Mutating a nanobody against a DUF4258 protein

Our target is a DUF4258 domain-containing protein from Bacteroidota: MLFEYSNHCLEQMHVRNISKQIIDSVMNKPDSIIYEKNKQQIYQKVTGQYLYRVFVNANRIPTLIKTVYKTSKISKYKTL

Our starting nanobody, numbered sequentially along the chain and not by an antibody scheme, is this: EVQLVESGGGLVQAGGSLRLSCVASGILSDNDPMAWYRQPPGNERDWVATIIDDETDYADSVKGRFTVSRDNAKNTLYLQMNSLEPEDTATYYCWDAFDDIWGQGTLVTVSS

Predicted complex (target, then binder):
Amino acid sequence: MLFEYSNHCLEQMHVRNISKQIIDSVMNKPDSIIYEKNKQQIYQKVTGQYLYRVFVNANRIPTLIKTVYKTSKISKYKTL
Amino acid sequence: EVQLVESGGGLVQAGGSLRLSCVASGILSDNDPMAWYRQPPGNERDWVATIIDDETDYADSVKGRFTVSRDNAKNTLYLQMNSLEPEDTATYYCWDAFDDIWGQGTLVTVSS
């Protein structure tokens, strides 16, 4: 899957040591997707000890990745 | 289109505090990642802090001194800056991920 990365996202990937390989994994096989207004979407996947959250604009071709972060607070974002 | 307006900058002595505000013209969402950046004179824009939902993160140089928060009822993002150092002198910008927009900036000058 092809995507573009915002400058903010590239900086956050560097600061948080998040590889493009991890982003590809989240985007291709997400555990869940949260849908927001104006086709803003949040792709989520647990990888190792972290939940990765990838924030995207699906109105664009290629899809624009706005930012990403990872959190160890996995249970906070699970639906039960 | 959403517009962002920063305020609260000014001249402050080292060790002092300031609180910056970033008011959005549109409605903010907890799921809308927002950030503060700063551009020191003659330098590139550097990341300062990010808030997503209730989770915050900070650049190492400001951890423990700066606190980012937001009040969605007021469509406002805040940056509380404590124990300011001359190296914190910069124009501070807020950024909104969903619209990918920047404010015009507010100048903070920290004198020794």

Every structure and binding outcome here is a computer prediction, and none has been measured.

We begin with binder Glu55 to Asp, in CDR2, which is computed to be neutral. Glutamate lies against target Tyr69 and hydrogen bonds to target Thr71 and Tyr77. The shorter aspartate keeps only the Tyr69 contact, suggesting that those hydrogen bonds add little. The starting design remains the parent sequence, the one we build on.

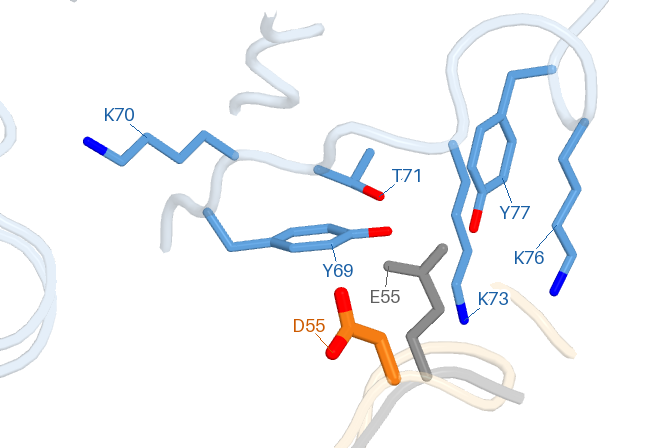
Binder Glu55 to Asp, with the old side chain in gray, the new in orange, and target residues including Tyr69, Thr71 and Tyr77 in blue. Dashes in these pictures mark polar contacts in a single prediction; some don't hold up in repeat predictions, and the text doesn't count them.

The next variant combines binder Pro33 to Phe in CDR1 with Ile52 to Tyr in CDR2, and is computed to be unfavorable. Both original residues touch target Phe55, with the proline also meeting Thr67 and the isoleucine Tyr69. The variant cannot be placed reliably. Added rings may crowd this patch, though we cannot blame either alone.

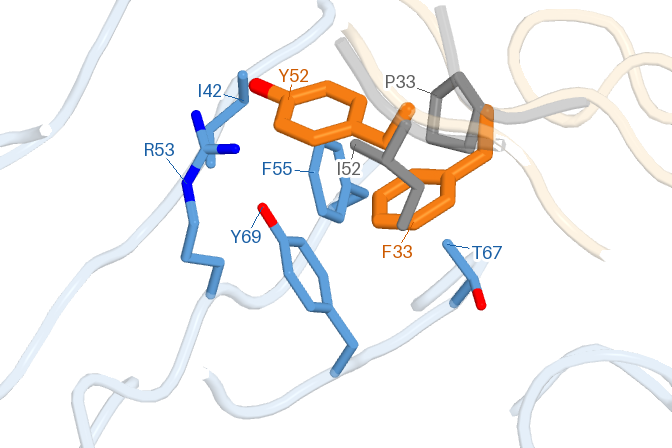
Binder Pro33 to Phe and Ile52 to Tyr, overlaid on the earlier pose near target Phe55, Thr67 and Tyr69.

In the binder's CDR1, Asn31 to Ile is computed to be neutral, and we leave it behind. Isoleucine still rests against target Glu36 and Ile42, but cannot make asparagine's hydrogen bond to Glu36. Elsewhere, binder Asp53 loses its salt bridge to target Lys76, and binder Phe98 leaves Glu36. None of the lost contacts appears essential.

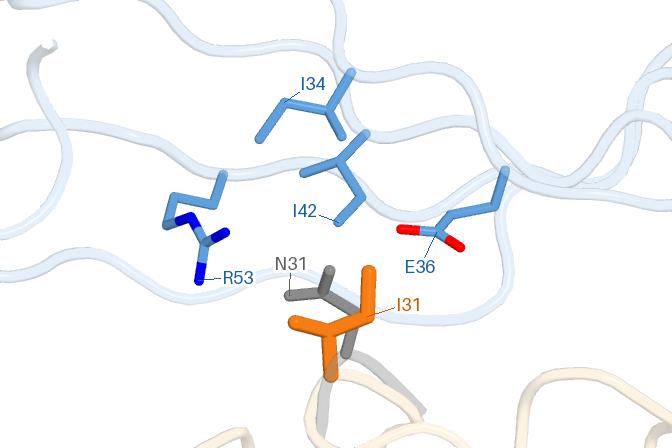
Binder Asn31 to Ile beside target Glu36, Ile42 and Arg53.

Moving to CDR3, we try binder Ala97 to Gln, and the computed effect is unfavorable. Alanine hydrogen bonds to target Lys66 through its backbone, whereas glutamine leaves us without a trustworthy pose. With the main chain so close to the target, a long polar side chain may be hard to accommodate.

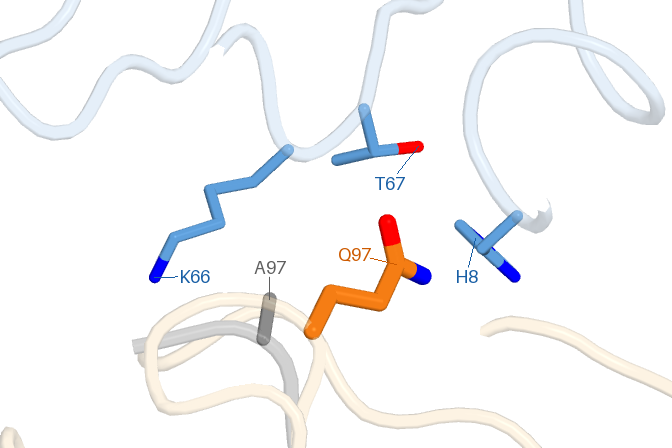
Binder Ala97 to Gln, superimposed on the earlier pose with target His8, Lys66 and Thr67.

Now take binder Ala35 to Asp in CDR1 together with Ile52 to Trp. The pair is computed to be neutral. Alanine only grazes target His8, while aspartate hydrogen bonds to it. Tryptophan gives up target Phe55, keeps Tyr69, and reaches Arg53, Thr71 and Tyr77. Binder Glu55 also gains a salt bridge to target Lys73. New contacts evidently need not add up to a predicted gain, and the parent sequence stands.

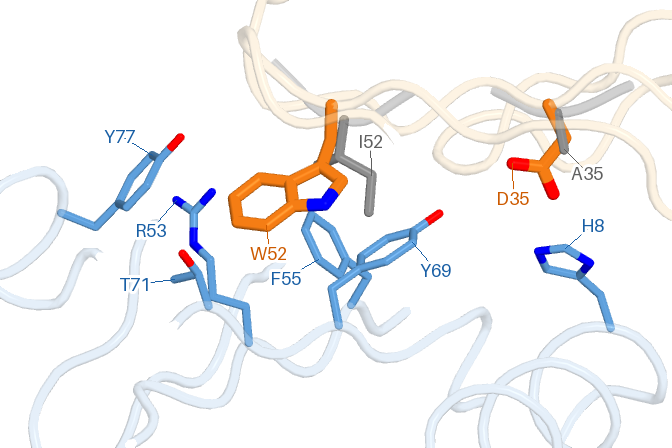
Binder Ala35 to Asp and Ile52 to Trp among target His8, Arg53, Phe55, Tyr69 and Tyr77.

Binder Trp95 to Ser, in CDR3, is computed to be unfavorable. The tryptophan sits against target His8, and with serine the binding arrangement becomes uncertain. A reasonable inference is that the histidine needs a broad surface to lean on, which a small hydroxyl side chain cannot supply.

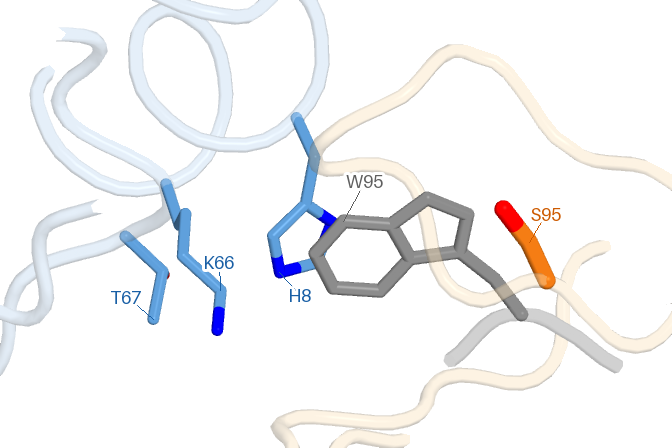
Binder Trp95 to Ser near target His8, Lys66 and Thr67.

Back in CDR2, binder Asp53 to Tyr is computed to make no real difference, so it is not kept. A salt bridge with target Lys76 gives way to packing against that same lysine. Lysine offers a hydrocarbon stem as well as a charged tip, so one interaction may substitute for the other.

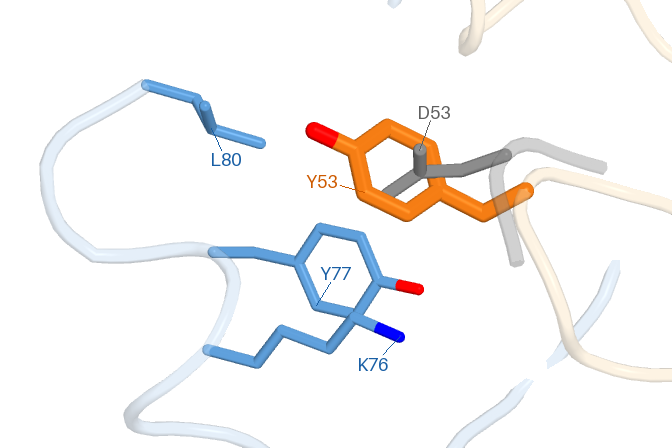
Binder Asp53 to Tyr with target Lys76, Tyr77 and Leu80.

Next comes binder Phe98 to Trp, in CDR3, which is computed to be favorable. Phenylalanine touches target Glu36 and Gln40 and makes a backbone hydrogen bond to Lys66. Tryptophan instead lies across target Gln40, Ile42 and Phe55. The larger ring probably helps by covering this hydrophobic patch, even though binder Tyr37 stops packing against target His8. Trp98 joins the parent sequence.

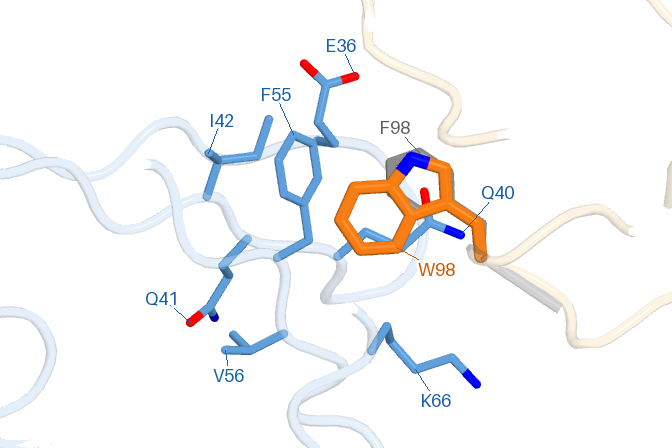
Binder Phe98 to Trp among target Glu36, Gln40, Ile42, Phe55 and Lys66.

On that background, binder Ile52 to Phe plus Ala97 to Val is computed to be neutral. Position 52 exchanges target Phe55 for Thr67 while keeping Tyr69. Valine nestles against target Lys66 and Thr67 in place of the backbone hydrogen bond. Meanwhile, target His8 regains binder Tyr37 and loses its packing with binder Thr50. This looks like an even trade, and neither mutation is retained.

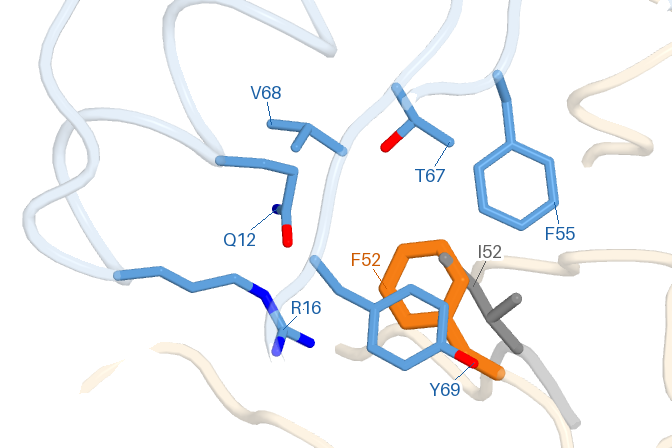
Binder Ile52 to Phe near target Phe55, Thr67 and Tyr69.

When we change binder Glu55 to Ser, the result is computed to be favorable. Both residues touch target Tyr69, but the hydrogen bond moves from target Thr71 to Arg16. Since aspartate made no difference earlier, shortening alone seems an unlikely explanation. The new partner or the removal of negative charge may be what matters. We carry Ser55 forward.

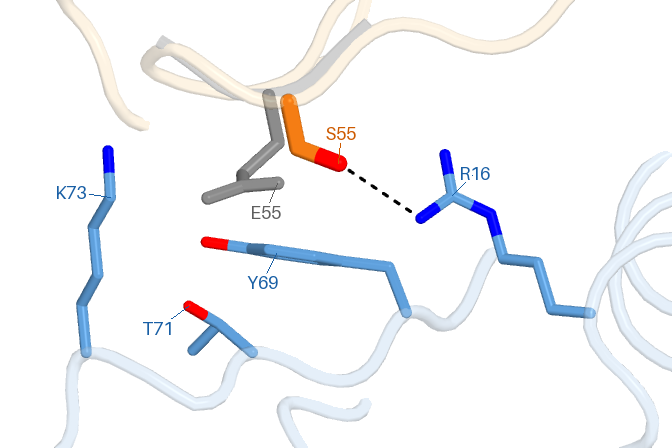
Binder Glu55 to Ser with target Arg16, Tyr69, Thr71 and Lys73.

Pairing binder Ala35 to Tyr with Thr50 to Glu, in CDR2, is computed to be strongly unfavorable. In the parent sequence, Thr50 fits against target His8 and Gln12 and hydrogen bonds to the latter, while Ala35 just brushes His8. No dependable pose emerges for the variant. There may be too little room beside this target helix for a ring and a longer, charged side chain, although their effects cannot be separated.

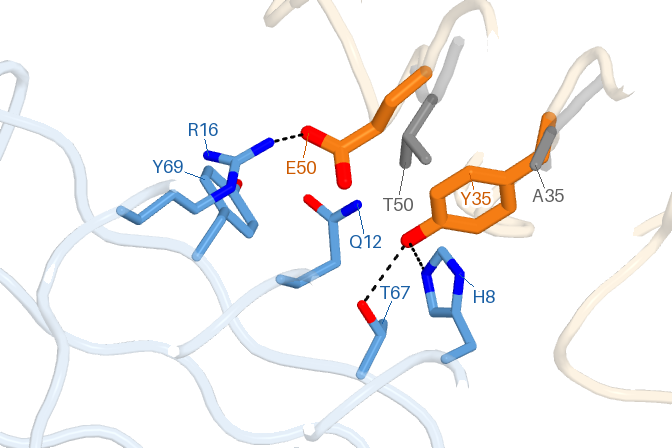
Binder Ala35 to Tyr and Thr50 to Glu beside target His8, Gln12 and Arg16.

Within CDR1, binder Asn31 to Ile with Pro33 to Gly is computed to be strongly unfavorable. Beforehand, asparagine hydrogen bonds to target Glu36 and Arg53 and touches Ile42, and proline rests on target Phe55 and Thr67. Afterward, the placement is too uncertain to read. Ile31 was tolerated alone, so suspicion falls on glycine, which removes a ring and loosens the backbone. That earlier test used a different parent sequence, however.

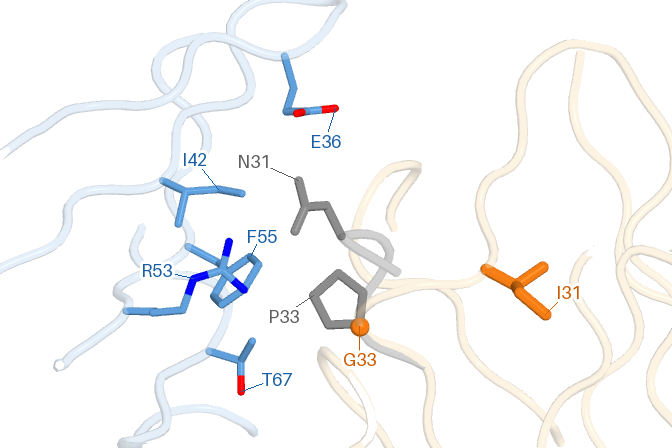
Binder Asn31 to Ile and Pro33 to Gly, overlaid on the earlier pose near target Glu36, Arg53, Phe55 and Thr67.

Now consider binder Asp53 to Glu with Asp57 to Ser, both in CDR2. This variant is computed to be strongly favorable. The longer glutamate switches its salt bridge from target Lys76 to target Arg53, keeps the hydrogen bond to Tyr77, and lies along Tyr69 and Tyr77. At position 57, packing against target Val15 and Arg16 and a salt bridge to Arg16 give way to hydrogen bonds with Gln12 and Arg16.

The neighbors adjust too. Binder Tyr37 packs against target His8 again, binder Thr50 hydrogen bonds to that histidine, and binder Ile52 reaches target Thr67, while binder Asn31 loses its contacts. CDR2 may simply be seating better, but neither mutation can take the credit alone. Both enter the parent sequence.

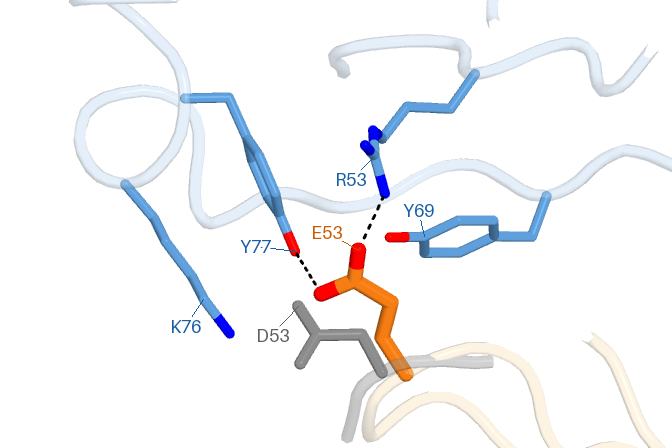
Binder Asp53 to Glu among target Arg53, Tyr69, Lys76 and Tyr77.

For binder Ala35 to Pro, the computed outcome is strongly unfavorable. Proline makes fuller contact with target His8 than alanine does, and binder Asn31 and Tyr37 gain hydrogen bonds to target Arg53 and Glu11, respectively. Yet binder Thr50 loses its hold on target Gln12. The contacts alone do not settle this. That loss may be costly, or proline, lacking a backbone amide hydrogen, may disturb the nanobody's local structure.

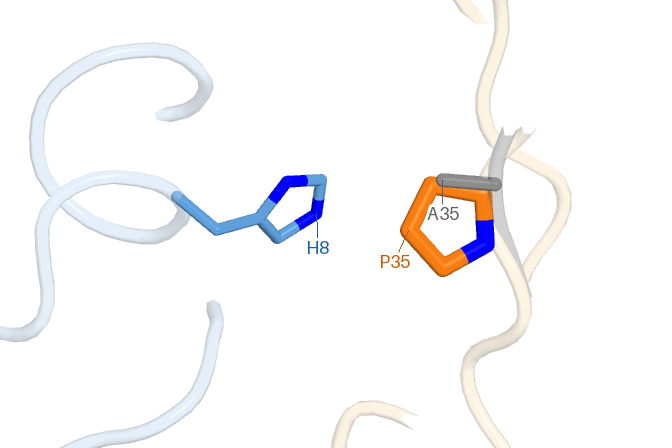
Binder Ala35 to Pro next to target His8.

In CDR3, binder Asp99 to Asn is computed to be neutral. Acid and amide both hydrogen bond to target Gln40, so the charge seems dispensable. The parent sequence keeps its aspartate.

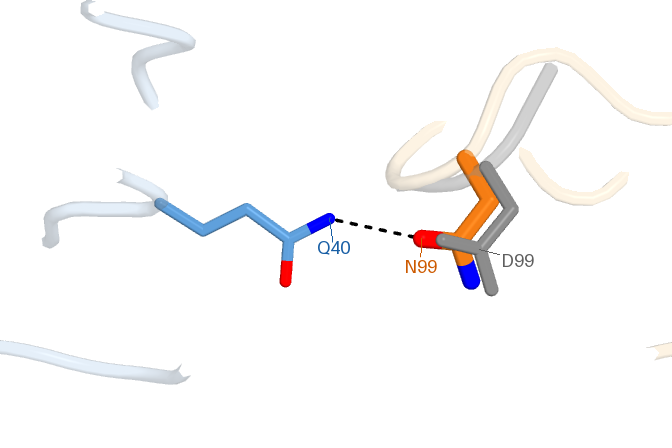
Binder Asp99 to Asn next to target Gln40.

Changing binder Ser55 to Asp and Ser57 to Asp together is computed to be strongly unfavorable. Position 55 stays on target Tyr69 but hydrogen bonds to Thr71 instead of Arg16. Position 57 trades its hydrogen bonds to target Gln12 and Arg16 for packing and a salt bridge with Arg16. Binder Asn31 and Tyr37 gain contacts, but binder Thr50 loses target Gln12 and its hydrogen bond to His8. Acids look attractive beside an arginine, yet small neutral hydroxyls seem to support this network better.

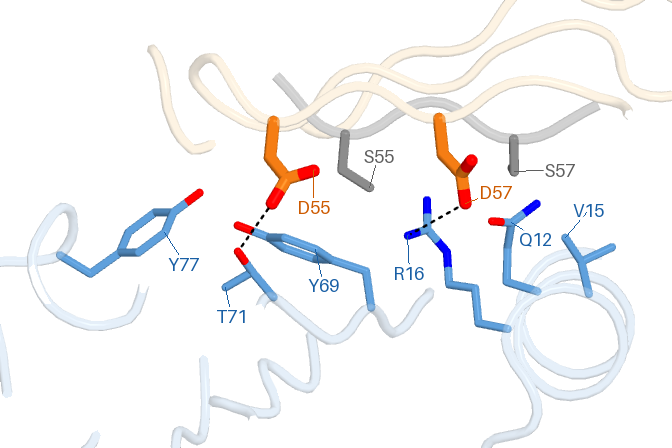
Binder Ser55 to Asp and Ser57 to Asp near target Gln12, Arg16, Tyr69 and Thr71.

The best design overall therefore carries Asp53 to Glu, Glu55 to Ser, Asp57 to Ser and Phe98 to Trp. Its predicted binding is far better than that of the start, and its modelled interface is moderately confident.

Here is its sequence: EVQLVESGGGLVQAGGSLRLSCVASGILSDNDPMAWYRQPPGNERDWVATIIEDSTSYADSVKGRFTVSRDNAKNTLYLQMNSLEPEDTATYYCWDAWDDIWGQGTLVTVSS

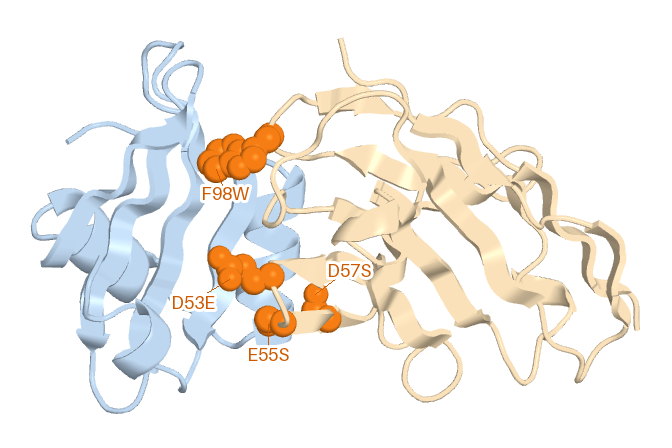
The whole final complex, with the target in pale blue, the binder in pale orange, and side chains that differ from the start as orange spheres.

So what does this target want? In CDR3, the predictions favor large aromatic side chains: binder Trp98 over target Gln40, Ile42 and Phe55, and binder Trp95 against target His8. In CDR2, they favor serine at 55 facing target Arg16 and, as a pair, glutamate at 53 reaching target Arg53 and serine at 57 bonding to target Gln12 and Arg16.

Around these, the best model keeps binder Pro33 and Ile52 on target Phe55 and Thr67, and binder Thr50 on target His8 and Gln12. The binder's framework residues Tyr37 and Trp47 line the same helix, though neither is tested by mutation. Binder positions 31 and 99 appear more forgiving, and position 52 accepts an aromatic ring in some combinations.

The predictions argue against aspartates at both 55 and 57, proline at 35, serine at 95 and glutamine at 97. They also suggest caution in replacing Pro33 or enlarging 35 and 50 together, although that evidence comes only from paired mutations.